The target is Cys-tRNA(Pro)/Cys-tRNA(Cys) deacylase, an editing enzyme that removes cysteine from charged tRNA.

Target sequence: MIVKARAGLPDGREEDQTARKENKTNAMRELEREKIPYVCHTYECDEFTDGVQVADLLHLSHELVYKTLVCEGNDRNYYVFVLPVEEELDLKKCAKSVGVKSLSMIHVKDINKVTGYVRGGCTAIGMKKRYVTRIDDSARKLPRMIVSGGRLGTQMELKPEDLCQAAGAEFASLT

The site combines an acidic loop (Glu86, Glu87, Glu88 and Asp90) with a nonpolar patch (Leu69, Met105, Val108 and Ile111), near the charged Asp50, Lys67 and Arg119. The binder is a helical miniprotein of 72 residues.

Starting binder: MTPRARLTRPQRRRIRRLLRPQLRREKKDDQLQSIIARELYEQPPEGATMEELEEFFPAQLEEAIERHRARQ

Arginines on its first helix face the acidic loop, while its second helix lies across the nonpolar patch. All structures and effects on binding described here are a model's predictions, presumably reasonable but not measured.

## Mutant 1: positions 34 and 38

Changing Ser34 to Asp and Arg38 to Gln, in the binder's second helix, leaves predicted affinity about the same. Asp34 trades hydrogen bonds to target Lys67 and Glu88 for a salt bridge with Lys67. Gln38 preserves the arginine's hydrogen bond to the backbone of target Leu89 and its contact with Leu91, so these appear to need no positive charge. The starting binder remains the current lead.

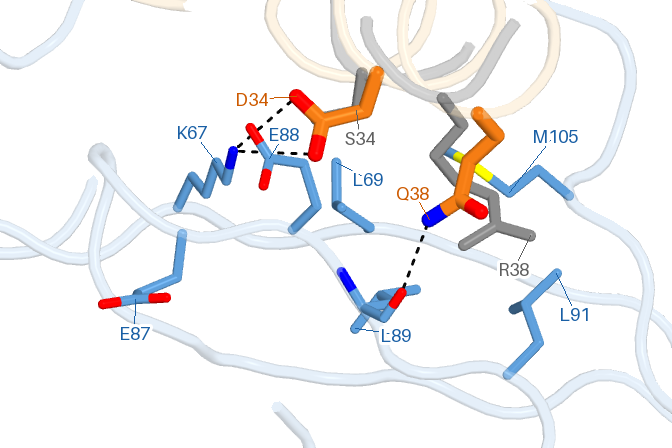
Ser34 to Asp and Arg38 to Gln near target Lys67, Glu88, Leu89 and Leu91, with old side chains gray, new ones orange and target residues blue. Each close-up shows one of several predicted models, with close polar atoms joined by dashes; the text counts only contacts that most of the models share.

## Mutant 2: position 28

Lys28 to Tyr, in the loop between the binder's first two helices, is favored by the calculation and becomes the current lead. The lysine grazes target Arg119 and Gly120, whereas the tyrosine brushes Phe48, Thr49 and Asp50. Binder Lys27 and Asp29 also gain contacts with target Glu47 and Phe48, respectively. Since the ring itself touches so little, the benefit may come from a better-seated loop.

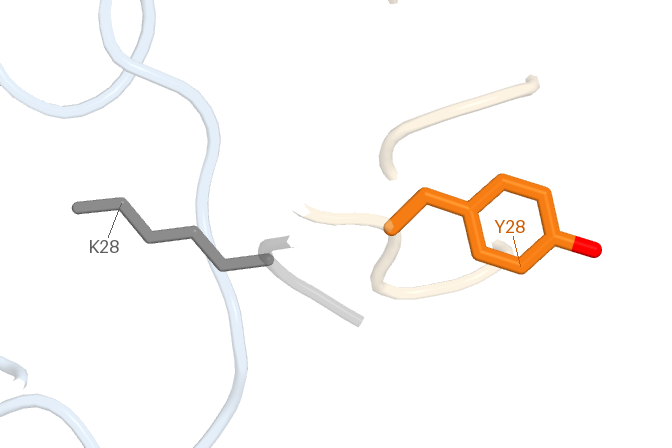
Lys28 to Tyr, with the old binder superimposed on the new pose and no target residue near enough to draw.

## Mutant 3: positions 6 and 29

With the loop mutations Arg6 to Lys and Asp29 to Tyr, predicted affinity falls sharply. Position 29 loses its salt bridge to target Arg119, and the binder adopts a different pose, with Tyr29 against target Glu22 and Arg151. Binder Lys6 makes no lasting contact. The lost bridge may have helped set the pose, but neither mutation is tested alone, and neither is kept.

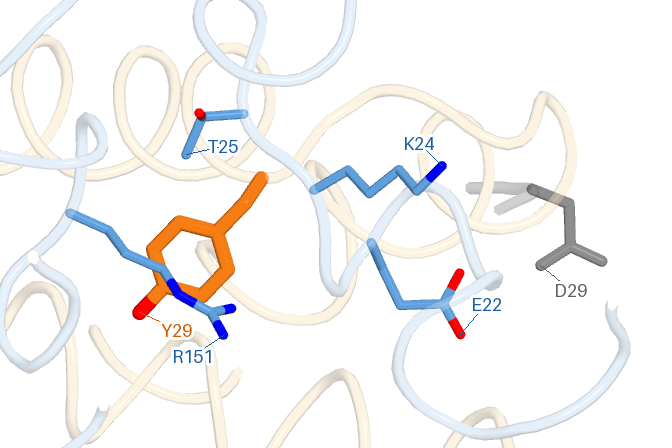
Asp29 to Tyr near target Glu22, Lys24 and Arg151, with the old binder superimposed on the new pose.

## Mutant 4: positions 10 and 37

The mutant combining Pro10 to Glu in the first helix with Ala37 to Ile in the second is predicted to bind more tightly, and both mutations are carried forward. Neither new side chain touches the target consistently, so direct contacts do not explain the gain. Removing proline could steady the first helix, whose Arg20 gains a salt bridge to target Glu86, but this is conjecture.

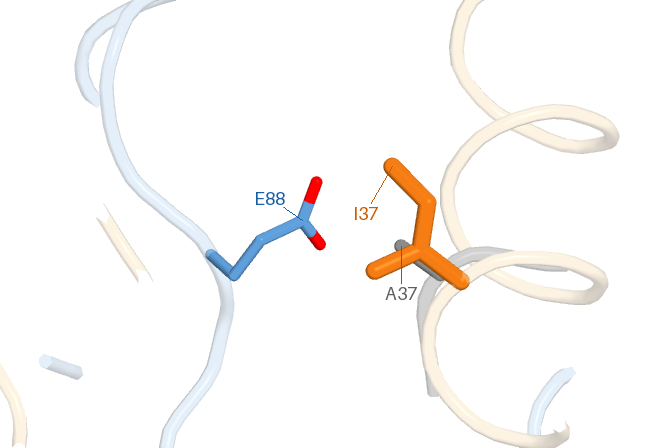
Ala37 to Ile beside target Glu88.

## Mutant 5: positions 29 and 30

Asp29 to Trp with Asp30 to Thr, where the loop enters the second helix, is inferior by the score and is set aside. The tryptophan reaches target Val108, Ile111 and Val118 but forfeits the salt bridge to Arg119. Thr30 still touches target Lys67 but lacks the hydrogen bond to the Gly51 backbone. Added nonpolar contact apparently fails to repay the lost polar interactions.

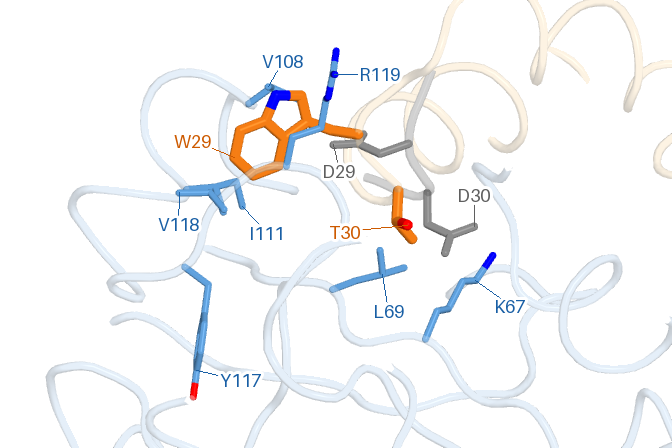
Asp29 to Trp and Asp30 to Thr among target Lys67, Val108, Ile111, Val118 and Arg119.

## Mutant 6: position 27

The calculation is essentially indifferent to Lys27 to Gly, and the current lead stands. This loop position gives up a salt bridge with target Glu47 and merely skims Phe48, while binder Asp29 gains a hydrogen bond to the backbone of target Gly120. Either the changes offset each other or the bridge is worth little, as is common at protein surfaces.

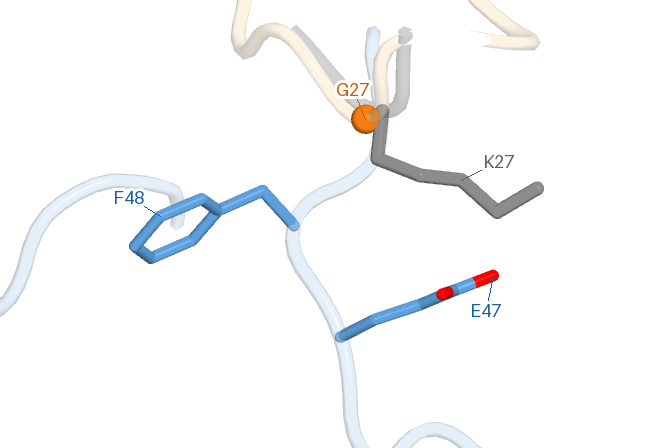
Lys27 to Gly beside target Glu47 and Phe48.

## Mutant 7: positions 31 and 34

Predicted affinity falls when the second helix takes Gln31 to Val and Ser34 to Tyr, so both are dropped. Gln31 lies against target Met105, Val108 and Ile111 while hydrogen bonding to the backbones of Val70 and Ile106. Valine retains part of the packing, but its side chain cannot form those bonds. Tyr34 rests on target Glu88 and Met105, and binder Arg38 loses its bond to target Leu89. Either mutation could be responsible.

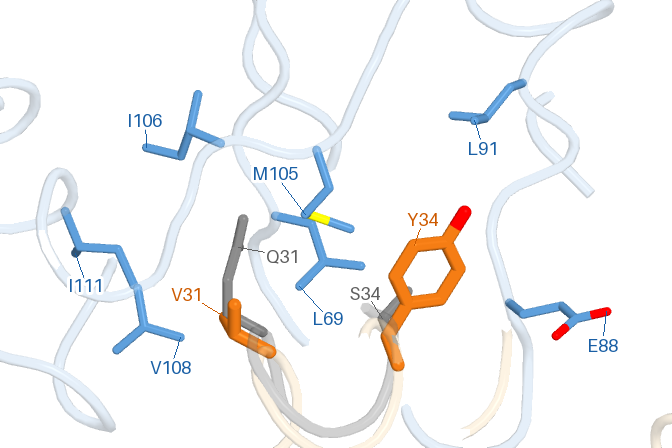
Gln31 to Val and Ser34 to Tyr with target Glu88, Met105, Ile106, Val108 and Ile111.

## Mutant 8: positions 13 and 38

Arg13 to Val in the first helix, together with Arg38 to Asn in the second, is superior by the score, and both join the current lead. Val13 gives up a salt bridge to target Glu87 and finds no regular partner. Asn38 stays against target Leu91 and hydrogen bonds to Glu88 instead of the Leu89 backbone.

The first helix also rearranges its contacts: Arg16 settles against target Glu87, and Arg20 exchanges its salt bridge with target Glu86 for a bond to that residue's backbone. Having fewer arginines may let the remaining ones fit the acidic loop better, although the two mutations cannot be credited separately.

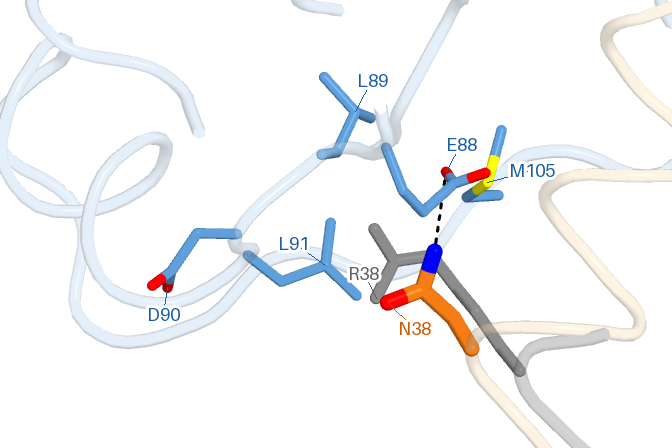
Arg38 to Asn near target Glu88, Leu89 and Leu91.

## Mutant 9: positions 28 and 33

Returning Tyr28 to Lys in the loop while changing Gln33 to Arg in the second helix is strongly disfavored by the calculation. Lys28 makes only glancing contact with target Phe48 and Gly120, and Arg33 replaces a hydrogen bond to target Asp50 with a salt bridge. These contacts hardly explain so large a loss, though its direction agrees with the earlier preference for tyrosine. The current lead is retained.

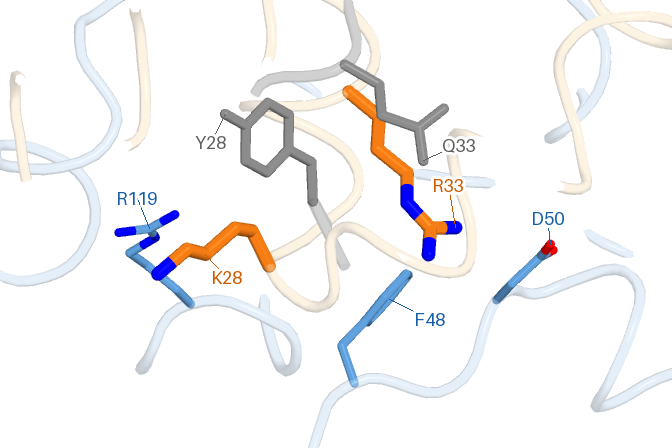
Tyr28 to Lys and Gln33 to Arg with target Phe48, Asp50 and Arg119.

## Mutant 10: positions 30 and 37

A binder carrying Asp30 to Pro and Ile37 to Leu, both in the second helix, is predicted to bind more weakly and is not kept. Leucine touches target Glu88 just as isoleucine now does. Pro30 meets target Phe48 and Lys67 but loses the hydrogen bond to the Gly51 backbone. Thr30 also lacks that bond, making its loss a plausible, though unisolated, cause.

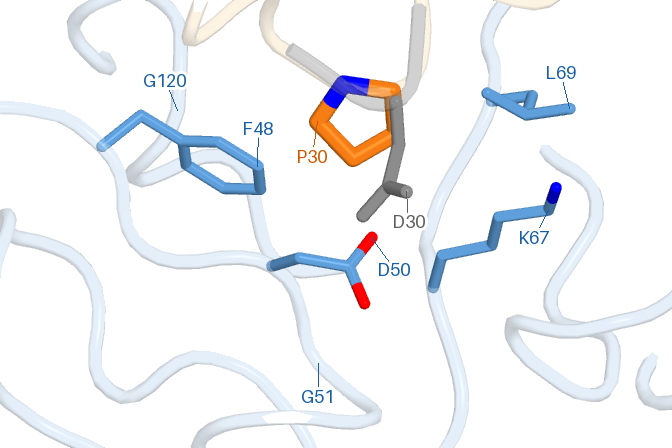
Asp30 to Pro among target Phe48, Asp50, Gly51 and Lys67.

## Mutant 11: positions 28 and 31

Tyr28 to Arg in the loop, paired with Gln31 to Asp in the second helix, is far inferior by the score and is discarded. Arg28, like the tyrosine, touches the target only lightly. Asp31 bonds to the backbone of target Gly120 instead of Val70 and Ile106, and keeps only Ile111 of its nonpolar neighbors. A shorter, charged side chain probably suits this patch poorly, though losing Tyr28 may also contribute.

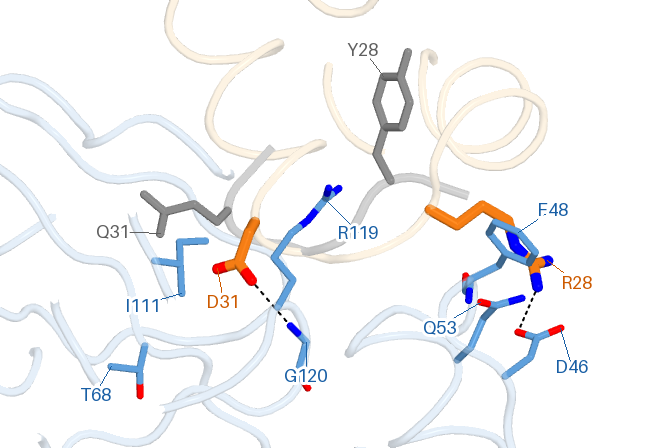
Gln31 to Asp and Tyr28 to Arg with target Phe48, Ile111, Arg119 and Gly120.

## Mutant 12: position 34

On its own, Ser34 to Arg lowers predicted affinity, so serine stays. In the current lead, this second-helix serine sits against target Leu69 and Met105 and hydrogen bonds to Glu88. Arginine keeps these neighbors and forms a salt bridge with Glu88, but binder Arg16 loses its hold on target Glu87 and, along with binder Arg12, also pairs with Glu88. The extra cation seems to disturb a better arrangement of charges.

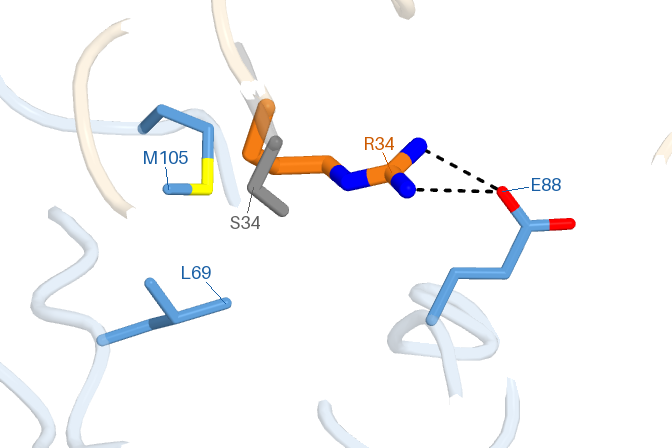
Ser34 to Arg beside target Leu69, Glu88 and Met105.

## Mutant 13: positions 34 and 71

The calculation disfavors Ser34 to Asp combined with Arg71 to Gln in the binder's third helix, and neither is adopted. Asp34 again pairs with target Lys67, but loses serine's hydrogen bond to Glu88 and its contact with Leu69. Binder Gln71 lacks the arginine's contact with target His107, and binder Arg20 loses bonds to the acidic loop. The cost could arise at either mutated position.

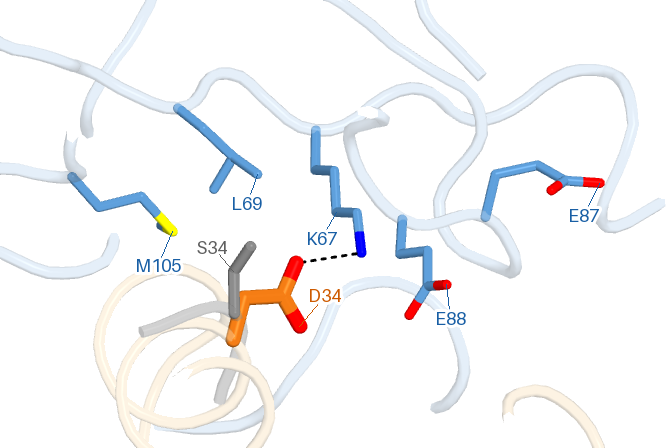
Ser34 to Asp near target Lys67, Leu69, Glu88 and Met105.

## Mutant 14: position 71

Mutating binder Arg71 to Tyr leaves predicted affinity little changed, and the current lead keeps its arginine. Both side chains lie against target His107, suggesting that this third-helix contact accepts a large, flat group with or without a charge.

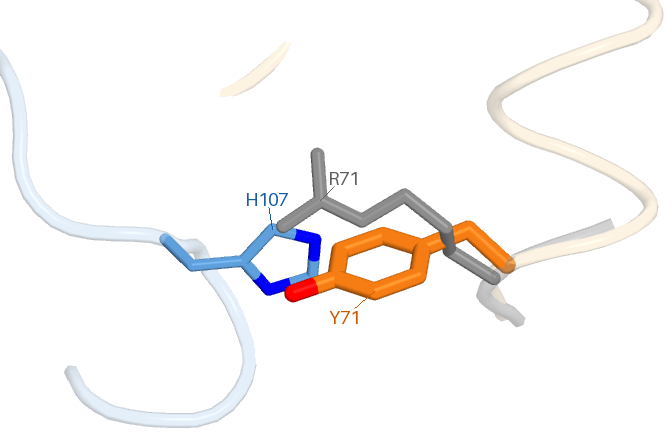
Arg71 to Tyr beside target His107.

## Mutant 15: positions 27 and 34

Lys27 to Gly in the loop and Ser34 to Asp in the second helix give a mutant predicted to bind more weakly. Position 27 only grazes the target before and after. Asp34 once more trades the hydrogen bond to target Glu88 for a bridge to Lys67, and binder Arg16 loses contacts with target Glu86 and Glu87. Because glycine alone is neutral in an earlier lead, aspartate is the likelier cause, perhaps through repulsion by the acidic loop. Its apparent tolerance in mutant 1, alongside Gln38, suggests that the cost depends on its surroundings.

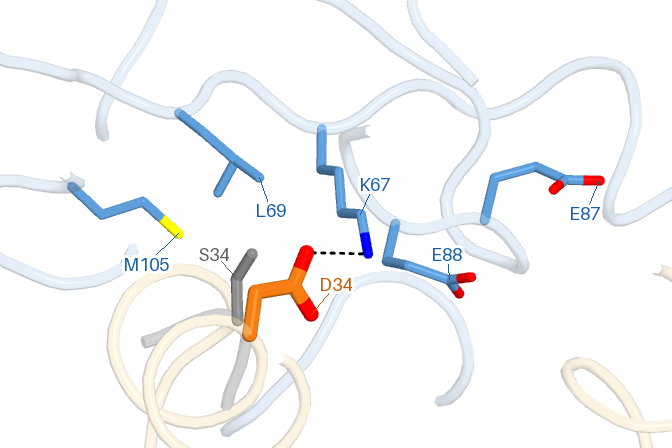
Ser34 to Asp with target Lys67, Glu87, Glu88 and Met105.

## The resulting binder

The best design overall is mutant 8, which is predicted to bind far more tightly than the start. It carries Pro10 to Glu, Arg13 to Val, Lys28 to Tyr, Ala37 to Ile and Arg38 to Asn.

Final binder: MTPRARLTREQRVRIRRLLRPQLRREKYDDQLQSIIINELYEQPPEGATMEELEEFFPAQLEEAIERHRARQ

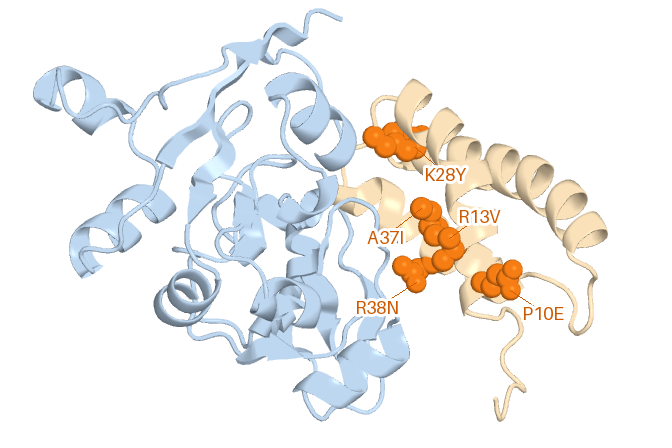
The whole final complex, with the target pale blue, the binder pale orange and side chains that differ from the start as orange spheres.

The predictions favor a binder whose second helix places polar groups precisely. Gln31 reaches across the nonpolar patch to the target backbone, Asp30 bonds to the backbone of target Gly51, and the small, neutral Ser34 and Asn38 bond to target Glu88, with Gln33 meeting target Asp50. In the binder's loop, the preferred residues are tyrosine at 28 and an aspartate at 29 facing target Arg119. On the first helix, Arg12, Arg16 and Arg20 engage the acidic loop and Arg24 pairs with target Asp50, though no mutant tests these directly. Binder positions 27 and 71 tolerate some change.

The predictions argue against arginine at 34, probably aspartate there too, and lysine at 28. Less certainly, since the evidence comes from paired mutations, they discourage aromatic residues at 29 and replacement of Asp30 or Gln31. On this target, a new salt bridge or a larger nonpolar contact seems a poor exchange for a well-placed hydrogen bond.